The surface covered by this antibody was mostly the end of one helix and the loop that followed it, with a few other helical residues at the rim. It offered hydrophobic side chains, acidic groups and exposed backbone. It belonged to a HicB family antitoxin, part of a toxin-antitoxin system.

Here is the target: MTTAKKAERTLQQVKMPDDLHRAIKMKAVQDDVLMQEVFDEAMKKLIADRKTKKIQYLASPREGKSRSFWLRDSILTEVQSAAEQDDVPVNRVEYTALVRFFE

And here is the starting antibody Fv: VH: QVQLVESGGGVVRPGRSLRLSCAASGFTFSDYAMNWVRQAPGKGLEWVAYIRRIEGAPYYRDSVKGRFTISRDDSKNTLYLQMNSLRTEDTAVYYCARSSRLRSPGGRWSNAMDVWGLGTTVTVSS VL: DIVMTQSPLSLSVTPGEPASISCRSSQSFGLLKALYTLDWYLQKPGHSPQLLIYLVSNRFSGVPDRFSGSGSGTEYTLKISRVEAEDVGVYYCMQRYYPTITFGQGTKLEIK

The predicted pose of the binder on its target:
């Protein structure tokens, strides 16, 4: 494990249904990227959409498991800003972003 | 400059084996997923196999699973297709193709096949 | 088993006139739209295939702007606004949906 690896990403934990987790994996395989890169792209899409639309945030799922992803620090900053401005927890922003990404 | 060159085709009887190679040059081979695509005489294109750059994970069309093995050697910039238990319906030109790493303006990844070799001919006949 | 059905299978076009080729997927992808990829390839006579359009509507580098792609769901279209002699060949759509990759059967374009 190298010092460069830890400097650019922060661990995020998001509860989600198993079928959403499988979709993230399917996307990673299809695009030949890491699952963390799919997570990055989903967050970026929500941030971009938010510039022109009001985001309808989803409640946390009743069933599912907590899943871990290393999110790029620059993207996390934007997600945290959106969460603060919209008065919702960060993990609800992240869950909503993932659901919207696969719609 | 960017180039894929297939080799190892030939004429064999059913039940025999062949190993195809695809030599890559002009790009960093280890950065790309790779494909084999075949075309039977007078027919359309048919995907055969795909191998990821990440961990070299392989994927196959159903009709070749268990008979064909795709592999890569990044130190030699070479893609392989081991074809066992060949059947007459495997007769085709076999193309090596590189999956692109293009992005759309909306930020989606494309893995469309942007570089193709000239193909190598496999004939399976009795 | 995804089947990509192209229509027409063959067309003959007067130079300078438009052409349109459709591609239909046998499978609706529903809520997994982010997994859809649809690409178009041209195989000129005696040559290997070449990429024309990626991700439904994006022209690959060097592809003339008379080529355009569109569509969604199960229906996709490649249009050539003004056919030229160099456009002769067989056009293929391709869909990638993990773990499968499927080509259409091809559309042969000829000049009248």
């Amino acid at each position: 494990m190298t010092t460069a690896k830890k400097a650019e990403r922060t661990l995020q934990q998001v509860k989600m249904p198993d079928d959403l987790h499988r979709a993230i994996k399917m996307k990673a395989v299809q695009d030949d990227v890491l699952m963390q890169e799919v997570f990055d792209e989903a967050m970026k899409k929500l941030i971009a959409d938010r510039k022109t639309k009001k985001i309808q945030y989803l409640a946390s799922p009743r069933e599912g498991k907590s899943r871990s992803f290393w999110l790029r620090d620059s993207i996390l900053t934007e997600v945290q800003s959106a969460a603060e401005q919209d008065d919702v927890p960060v993990n609800r922003v992240e869950y909503t972003a993932l659901v919207r990404f696969f719609e | 400059q960017v180039q894929l060159v297939e080799s190892g085709g030939g004429v064999v009887r059913p039940g025999r084996s062949l190993r195809l190679s695809c030599a890559a040059s002009g790009f960093t081979f280890s950065d790309y997923a790779m494909n084999w695509v075949r075309q039977a005489p007078g027919k359309g294109l048919e995907w055969v196999a795909y191998i990821r750059r990440i961990e070299g994970a392989p994927y196959y069309r159903d009709s070749v699973k268990g008979r064909f093995t795709i592999s890569r050697d990044d130190s030699k910039n070479t893609l392989y297709l081991q074809m066992n238990s060949l059947r007459t319906e495997d007769t085709a030109v076999y193309y090596c193709a590189r999956s692109s790493r293009l992005r759309s303006p909306g930020g989606r990844w494309s893995n469309a096949m942007d570089v193709w070799g000239l193909g190598t001919t496999v004939t399976v006949s009795s | 088993d995804i089947v990509m059905t192209q229509s027409p299978l063959s067309l003959s076009v007067t130079p300078g006139e438009p052409a349109s080729i459709s591609c239909r997927s046998s499978q609706s992808f529903g809520l997994l739209k982010a997994l859809y990829t649809l690409d178009w390839y041209l195989q000129k006579p005696g040559h290997s295939p070449q990429l024309l359009i990626y991700l439904v509507s994006n022209r690959f580098s060097g592809v003339p702007d008379r080529f355009s792609g569109s569509g969604s769901g199960t229906e996709y279209t490649l249009k050539i606004s003004r056919v030229e002699a160099e456009d002769v060949g067989v056009y293929y759509c391709m869909q990638r949906y993990y773990p499968t990759i499927t080509f259409g059967q091809g559309t042969k374009l000829e000049i009248k």

I'll mark heavy and light chain residues with H: and L: and leave target residues unprefixed, numbering each chain sequentially. Every structure and effect came from comparing computer predictions, and nothing was measured.

At the start, the second heavy chain loop gathered around Asp32, the light chain covered the helix around Met26 and Gln30, and the third heavy chain loop reached Glu41. Each mutant was built on the best design so far, which I'll call the working design, and compared with it.

The first mutant carried L:Y98D. In the third light chain loop, L:Tyr98 had rested against Met26 and Val29 while its backbone hydrogen-bonded to Gln30. Predicted affinity was lower, and the tyrosine stayed. The complex was too uncertain to read contacts from, but a carboxylate was probably a poor neighbour for two hydrophobic side chains.

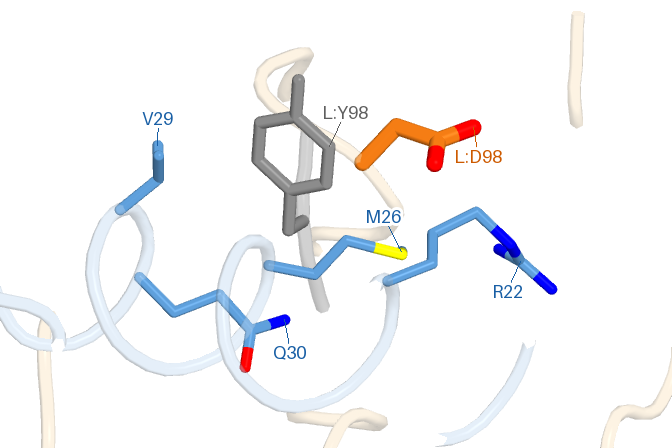
L:Y98D is shown near Met26, Val29 and Gln30, with the old side chain gray, the new one orange and target residues blue. Each close-up shows one of several predicted models, with close polar atoms joined by dashes; only those that persist from model to model count as bonds in the text.

Next came H:I54V together with H:Y59G, both in the second heavy chain loop. H:Ile54 had touched Val33 and Leu34 and made a backbone hydrogen bond to Asp32, while H:Tyr59 lay against Val29. The pair lowered predicted affinity and was dropped. No reliable binding arrangement emerged. Lost hydrophobic contact was a plausible cause, though I can't assign it to either change.

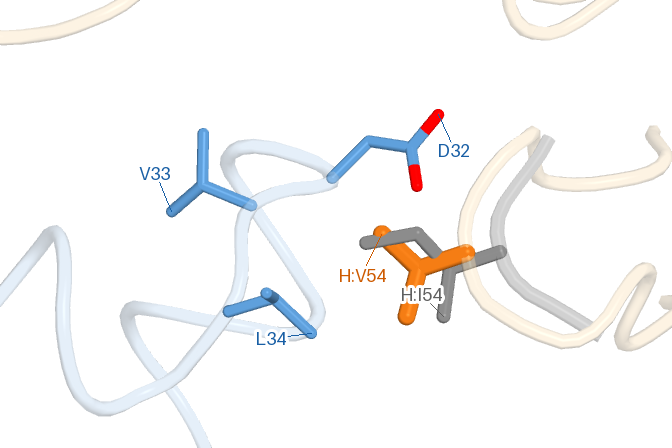
H:I54V is shown with Asp32, Val33 and Leu34.

In the same loop, H:R52F replaced an arginine that formed a salt bridge with Asp32, leaned on Val29 and hydrogen-bonded to the backbone of Ala28 and Val33. Predicted affinity came out far lower, so the arginine remained. The antibody could not be placed with confidence. Phenylalanine could supply none of those polar bonds, and its rigid ring may have fitted badly.

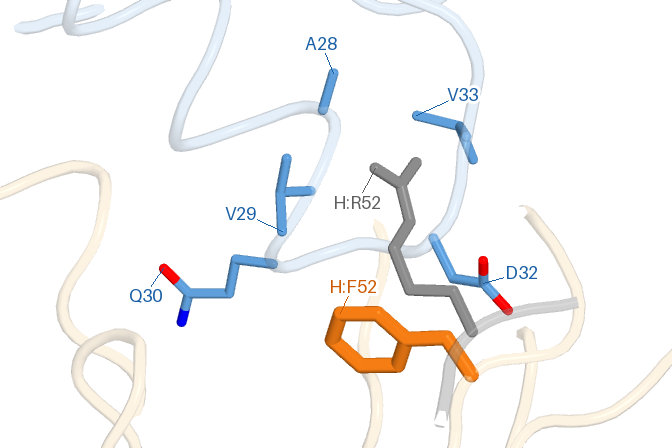
H:R52F appears beside Ala28, Val29, Asp32 and Val33.

One residue along, H:R53Y changed an arginine that held Asp32 through a salt bridge, close packing and hydrogen bonds involving both backbones. This mutant had far lower predicted affinity and was set aside. With no trustworthy structure, I can only suggest that tyrosine could not reproduce arginine's fit around Asp32.

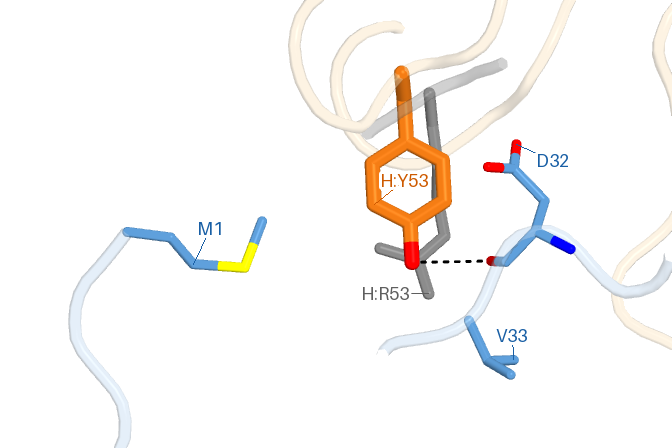
H:R53Y is drawn with Asp32 and Val33.

In the first heavy chain loop, H:A33G removed a methyl group that pressed against Asp32. Predicted affinity was higher, and this became the working design. Glycine only grazed Asp32, which gained a hydrogen bond from H:Tyr50 and lost its salt bridge to H:Arg53. The extra room may have let the aspartate settle more comfortably among its partners.

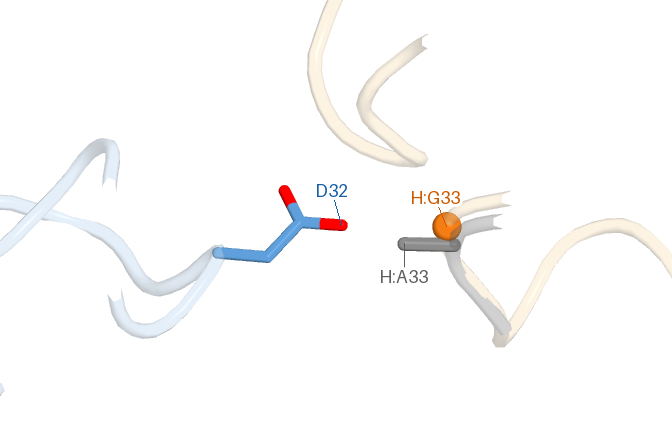
H:A33G is shown next to Asp32.

On that background, H:R52S took away the arginine that engaged Ala28, Val29, Asp32 and Val33. Predicted affinity was about the same, and the change was not adopted. Serine scarcely reached Asp32, while the backbone of L:Arg96 gained a hydrogen bond to Gln30. Arginine's many contacts thus seemed dispensable here, pointing to the ring as phenylalanine's problem, although the backgrounds differed.

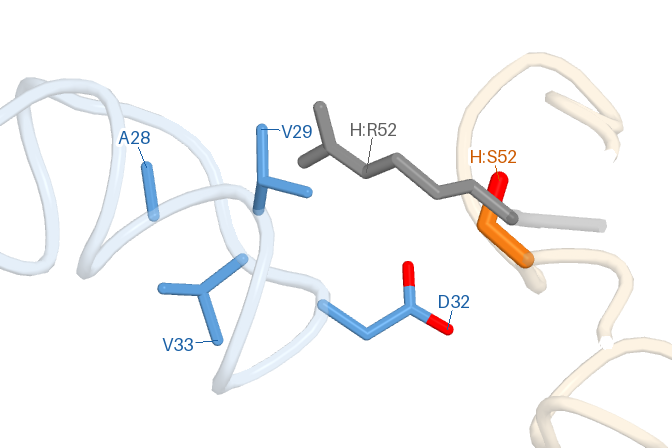
H:R52S appears with Ala28, Val29, Asp32 and Val33.

Back in the third light chain loop, L:P99V replaced a proline with no consistent target contact. The result was higher predicted affinity, and valine joined the working design. It merely brushed Val29, so contacts explained little. Perhaps releasing proline's backbone constraint helped the loop sit better.

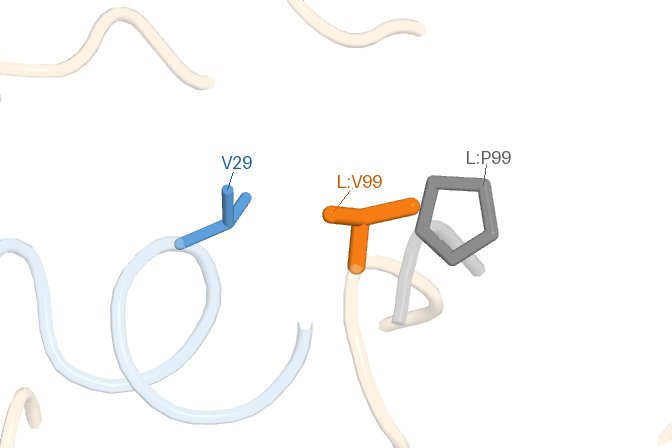
L:P99V is drawn beside Val29.

Then H:R53N shortened the arginine that still lay against Asp32 and hydrogen-bonded with it. With asparagine, predicted affinity was lower, so arginine was retained. The residue's own backbone still bonded to Asp32, but the packing and the bond to the target's backbone disappeared, as did a hydrogen bond from H:Asn111 to Gln30. Arginine's reach seemed to matter even without a salt bridge.

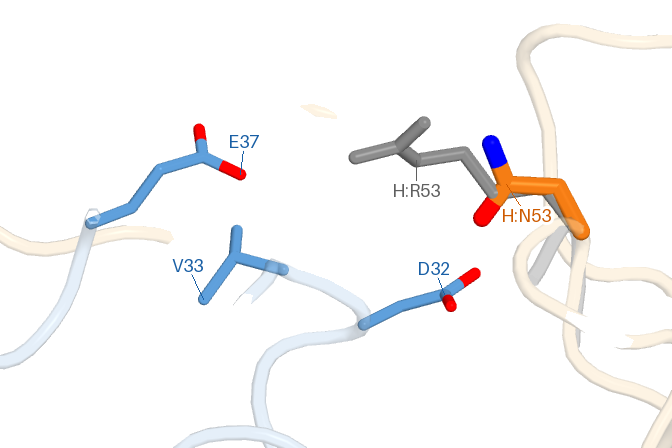
H:R53N is shown with Asp32, Val33 and Glu37.

L:Y98G stripped away the ring that covered Met26 and Val29. Predicted affinity hardly moved, and the working design kept its tyrosine. Glycine preserved the backbone bond to Gln30. L:Val99 now leaned on Val29 and H:Arg101 bonded to the backbone of Asp31, though L:Leu35 lost its packing against Gln30. Neighbours may have compensated, suggesting that aspartate's earlier cost came from more than the missing ring.

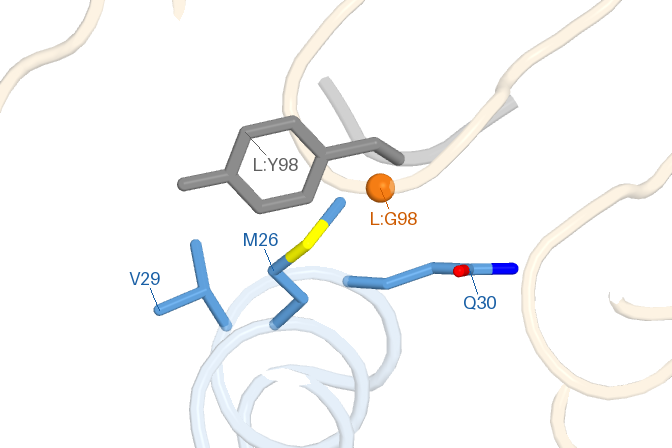
L:Y98G appears alongside Met26, Val29 and Gln30.

Another mutant combined H:G106E, in the third heavy chain loop, with L:Y36I, in the first light chain loop. The glycine had made no lasting target contact, and the tyrosine had only skimmed Gln30. Together they gave higher predicted affinity, and both were carried forward. Neither new residue touched the target more than before, but H:Arg101 gained a hydrogen bond to the backbone of Asp31, and L:Leu32 settled against Ala23. The benefit was probably indirect, and neither change could be credited alone.

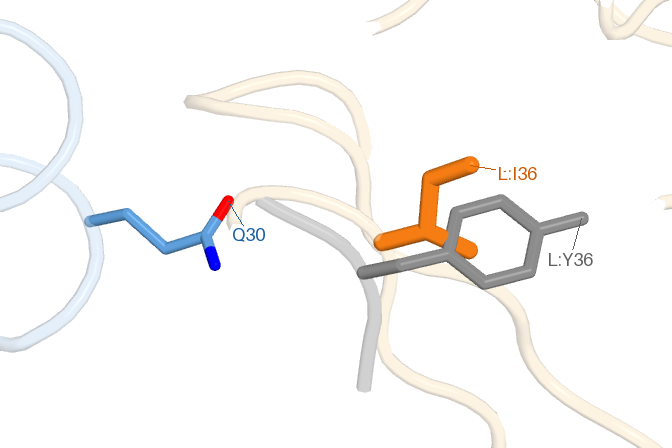
L:Y36I is shown beside Gln30.

H:R103F was then paired with L:Y98F. In the third heavy chain loop, H:Arg103 had formed a salt bridge with Glu41, while L:Tyr98 contacted Met26, Val29 and Gln30. Lower predicted affinity followed, and neither change was kept. L:Phe98 preserved the tyrosine's contacts, whereas H:Phe103 made only glancing contact with Glu41 and Lys44. The lost salt bridge was a plausible cause, but it was never tested separately.

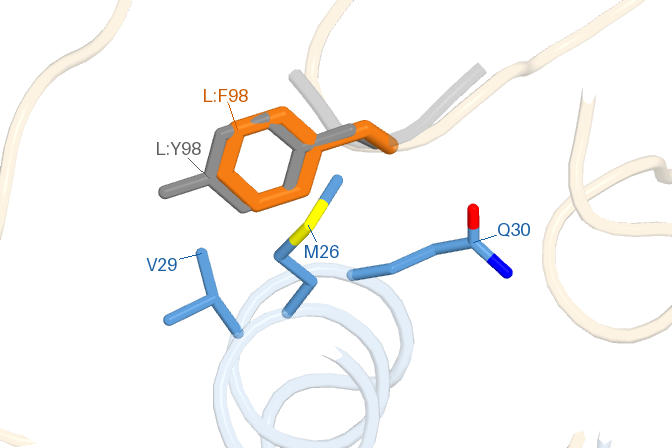
L:Y98F is drawn with Met26, Val29 and Gln30.

L:Y97T exchanged a tyrosine in the third light chain loop that only just reached Gln30. Predicted affinity was lower with threonine, so the tyrosine stayed. Contact with Gln30 remained faint and offered no explanation. The ring might have supported the antibody's own loops.

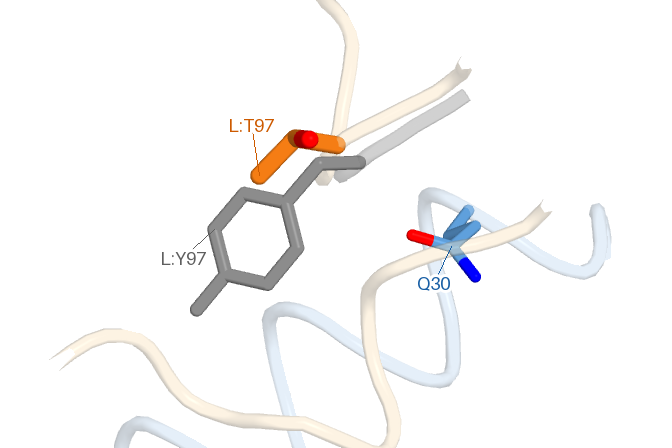
L:Y97T appears next to Gln30.

H:R52I put a branched hydrocarbon in place of the arginine that paired with Asp32 and bonded to the target's backbone. This left predicted affinity essentially unchanged, and the working design stood. Isoleucine lay against Asp32, and H:Tyr50 lost its hydrogen bond to that residue. As with serine, a smaller, uncharged side chain seemed acceptable.

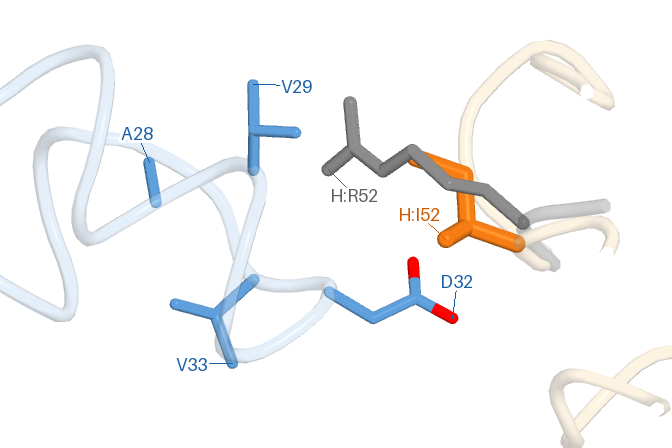
H:R52I is shown among Ala28, Val29, Asp32 and Val33.

H:R52W swapped the same arginine, with its contacts to Ala28, Val29, Asp32 and Val33, for tryptophan. Predicted affinity was lower, and the change was discarded. Tryptophan touched Val29 and Asp32 and hydrogen-bonded to the backbone of Val29, but L:Leu32 lost its contact with Ala23. Since both aromatic replacements fared poorly, rigid bulk here probably disturbed the wider fit.

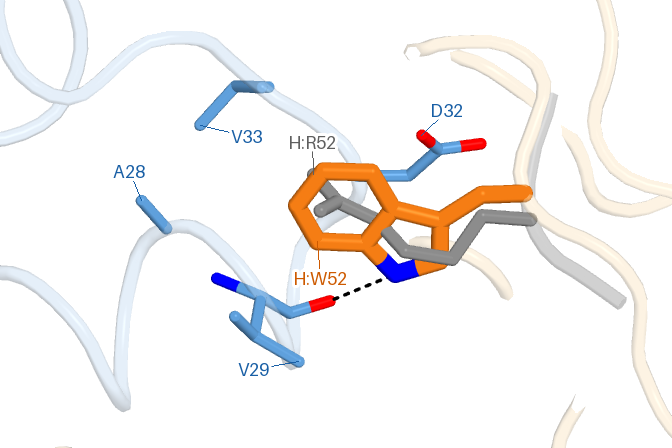
H:R52W is drawn with Ala28, Val29, Asp32 and Val33.

The best design in the series carried H:A33G, H:G106E, L:Y36I and L:P99V. Its predicted affinity was far higher than that of the start, and its interface was modelled with confidence.

This was its sequence: VH: QVQLVESGGGVVRPGRSLRLSCAASGFTFSDYGMNWVRQAPGKGLEWVAYIRRIEGAPYYRDSVKGRFTISRDDSKNTLYLQMNSLRTEDTAVYYCARSSRLRSPEGRWSNAMDVWGLGTTVTVSS VL: DIVMTQSPLSLSVTPGEPASISCRSSQSFGLLKALITLDWYLQKPGHSPQLLIYLVSNRFSGVPDRFSGSGSGTEYTLKISRVEAEDVGVYYCMQRYYVTITFGQGTKLEIK

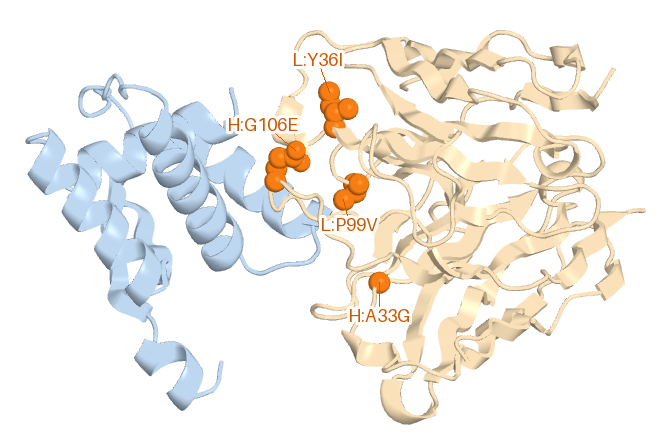
The whole complex is shown with the target pale blue, the antibody pale orange and the side chains that differ from the start as orange spheres.

So what did this target want from a binder? The predictions favored surrounding Asp32 with hydrogen bonds, with H:Gly33 leaving room and H:Tyr50, H:Arg53 and the backbone of H:Ile54 as partners. The best model also placed hydrophobic side chains nearby: H:Ile54 on Val33 and Leu34, H:Tyr59 on Val29, and L:Leu35 and L:Tyr98 on Met26. Light chain backbone held Gln30, and positively charged H:Arg103 met Glu41. At the margins, the predictions preferred L:Val99, L:Tyr97 and the pairing of H:Glu106 with L:Ile36.

They tolerated serine or isoleucine in place of H:Arg52, and glycine in place of L:Tyr98. They argued against aromatic rings at H:52 or H:53, asparagine at H:53, trimming H:Ile54 and H:Tyr59 together, and an aspartate at L:98 facing the hydrophobic side of the helix.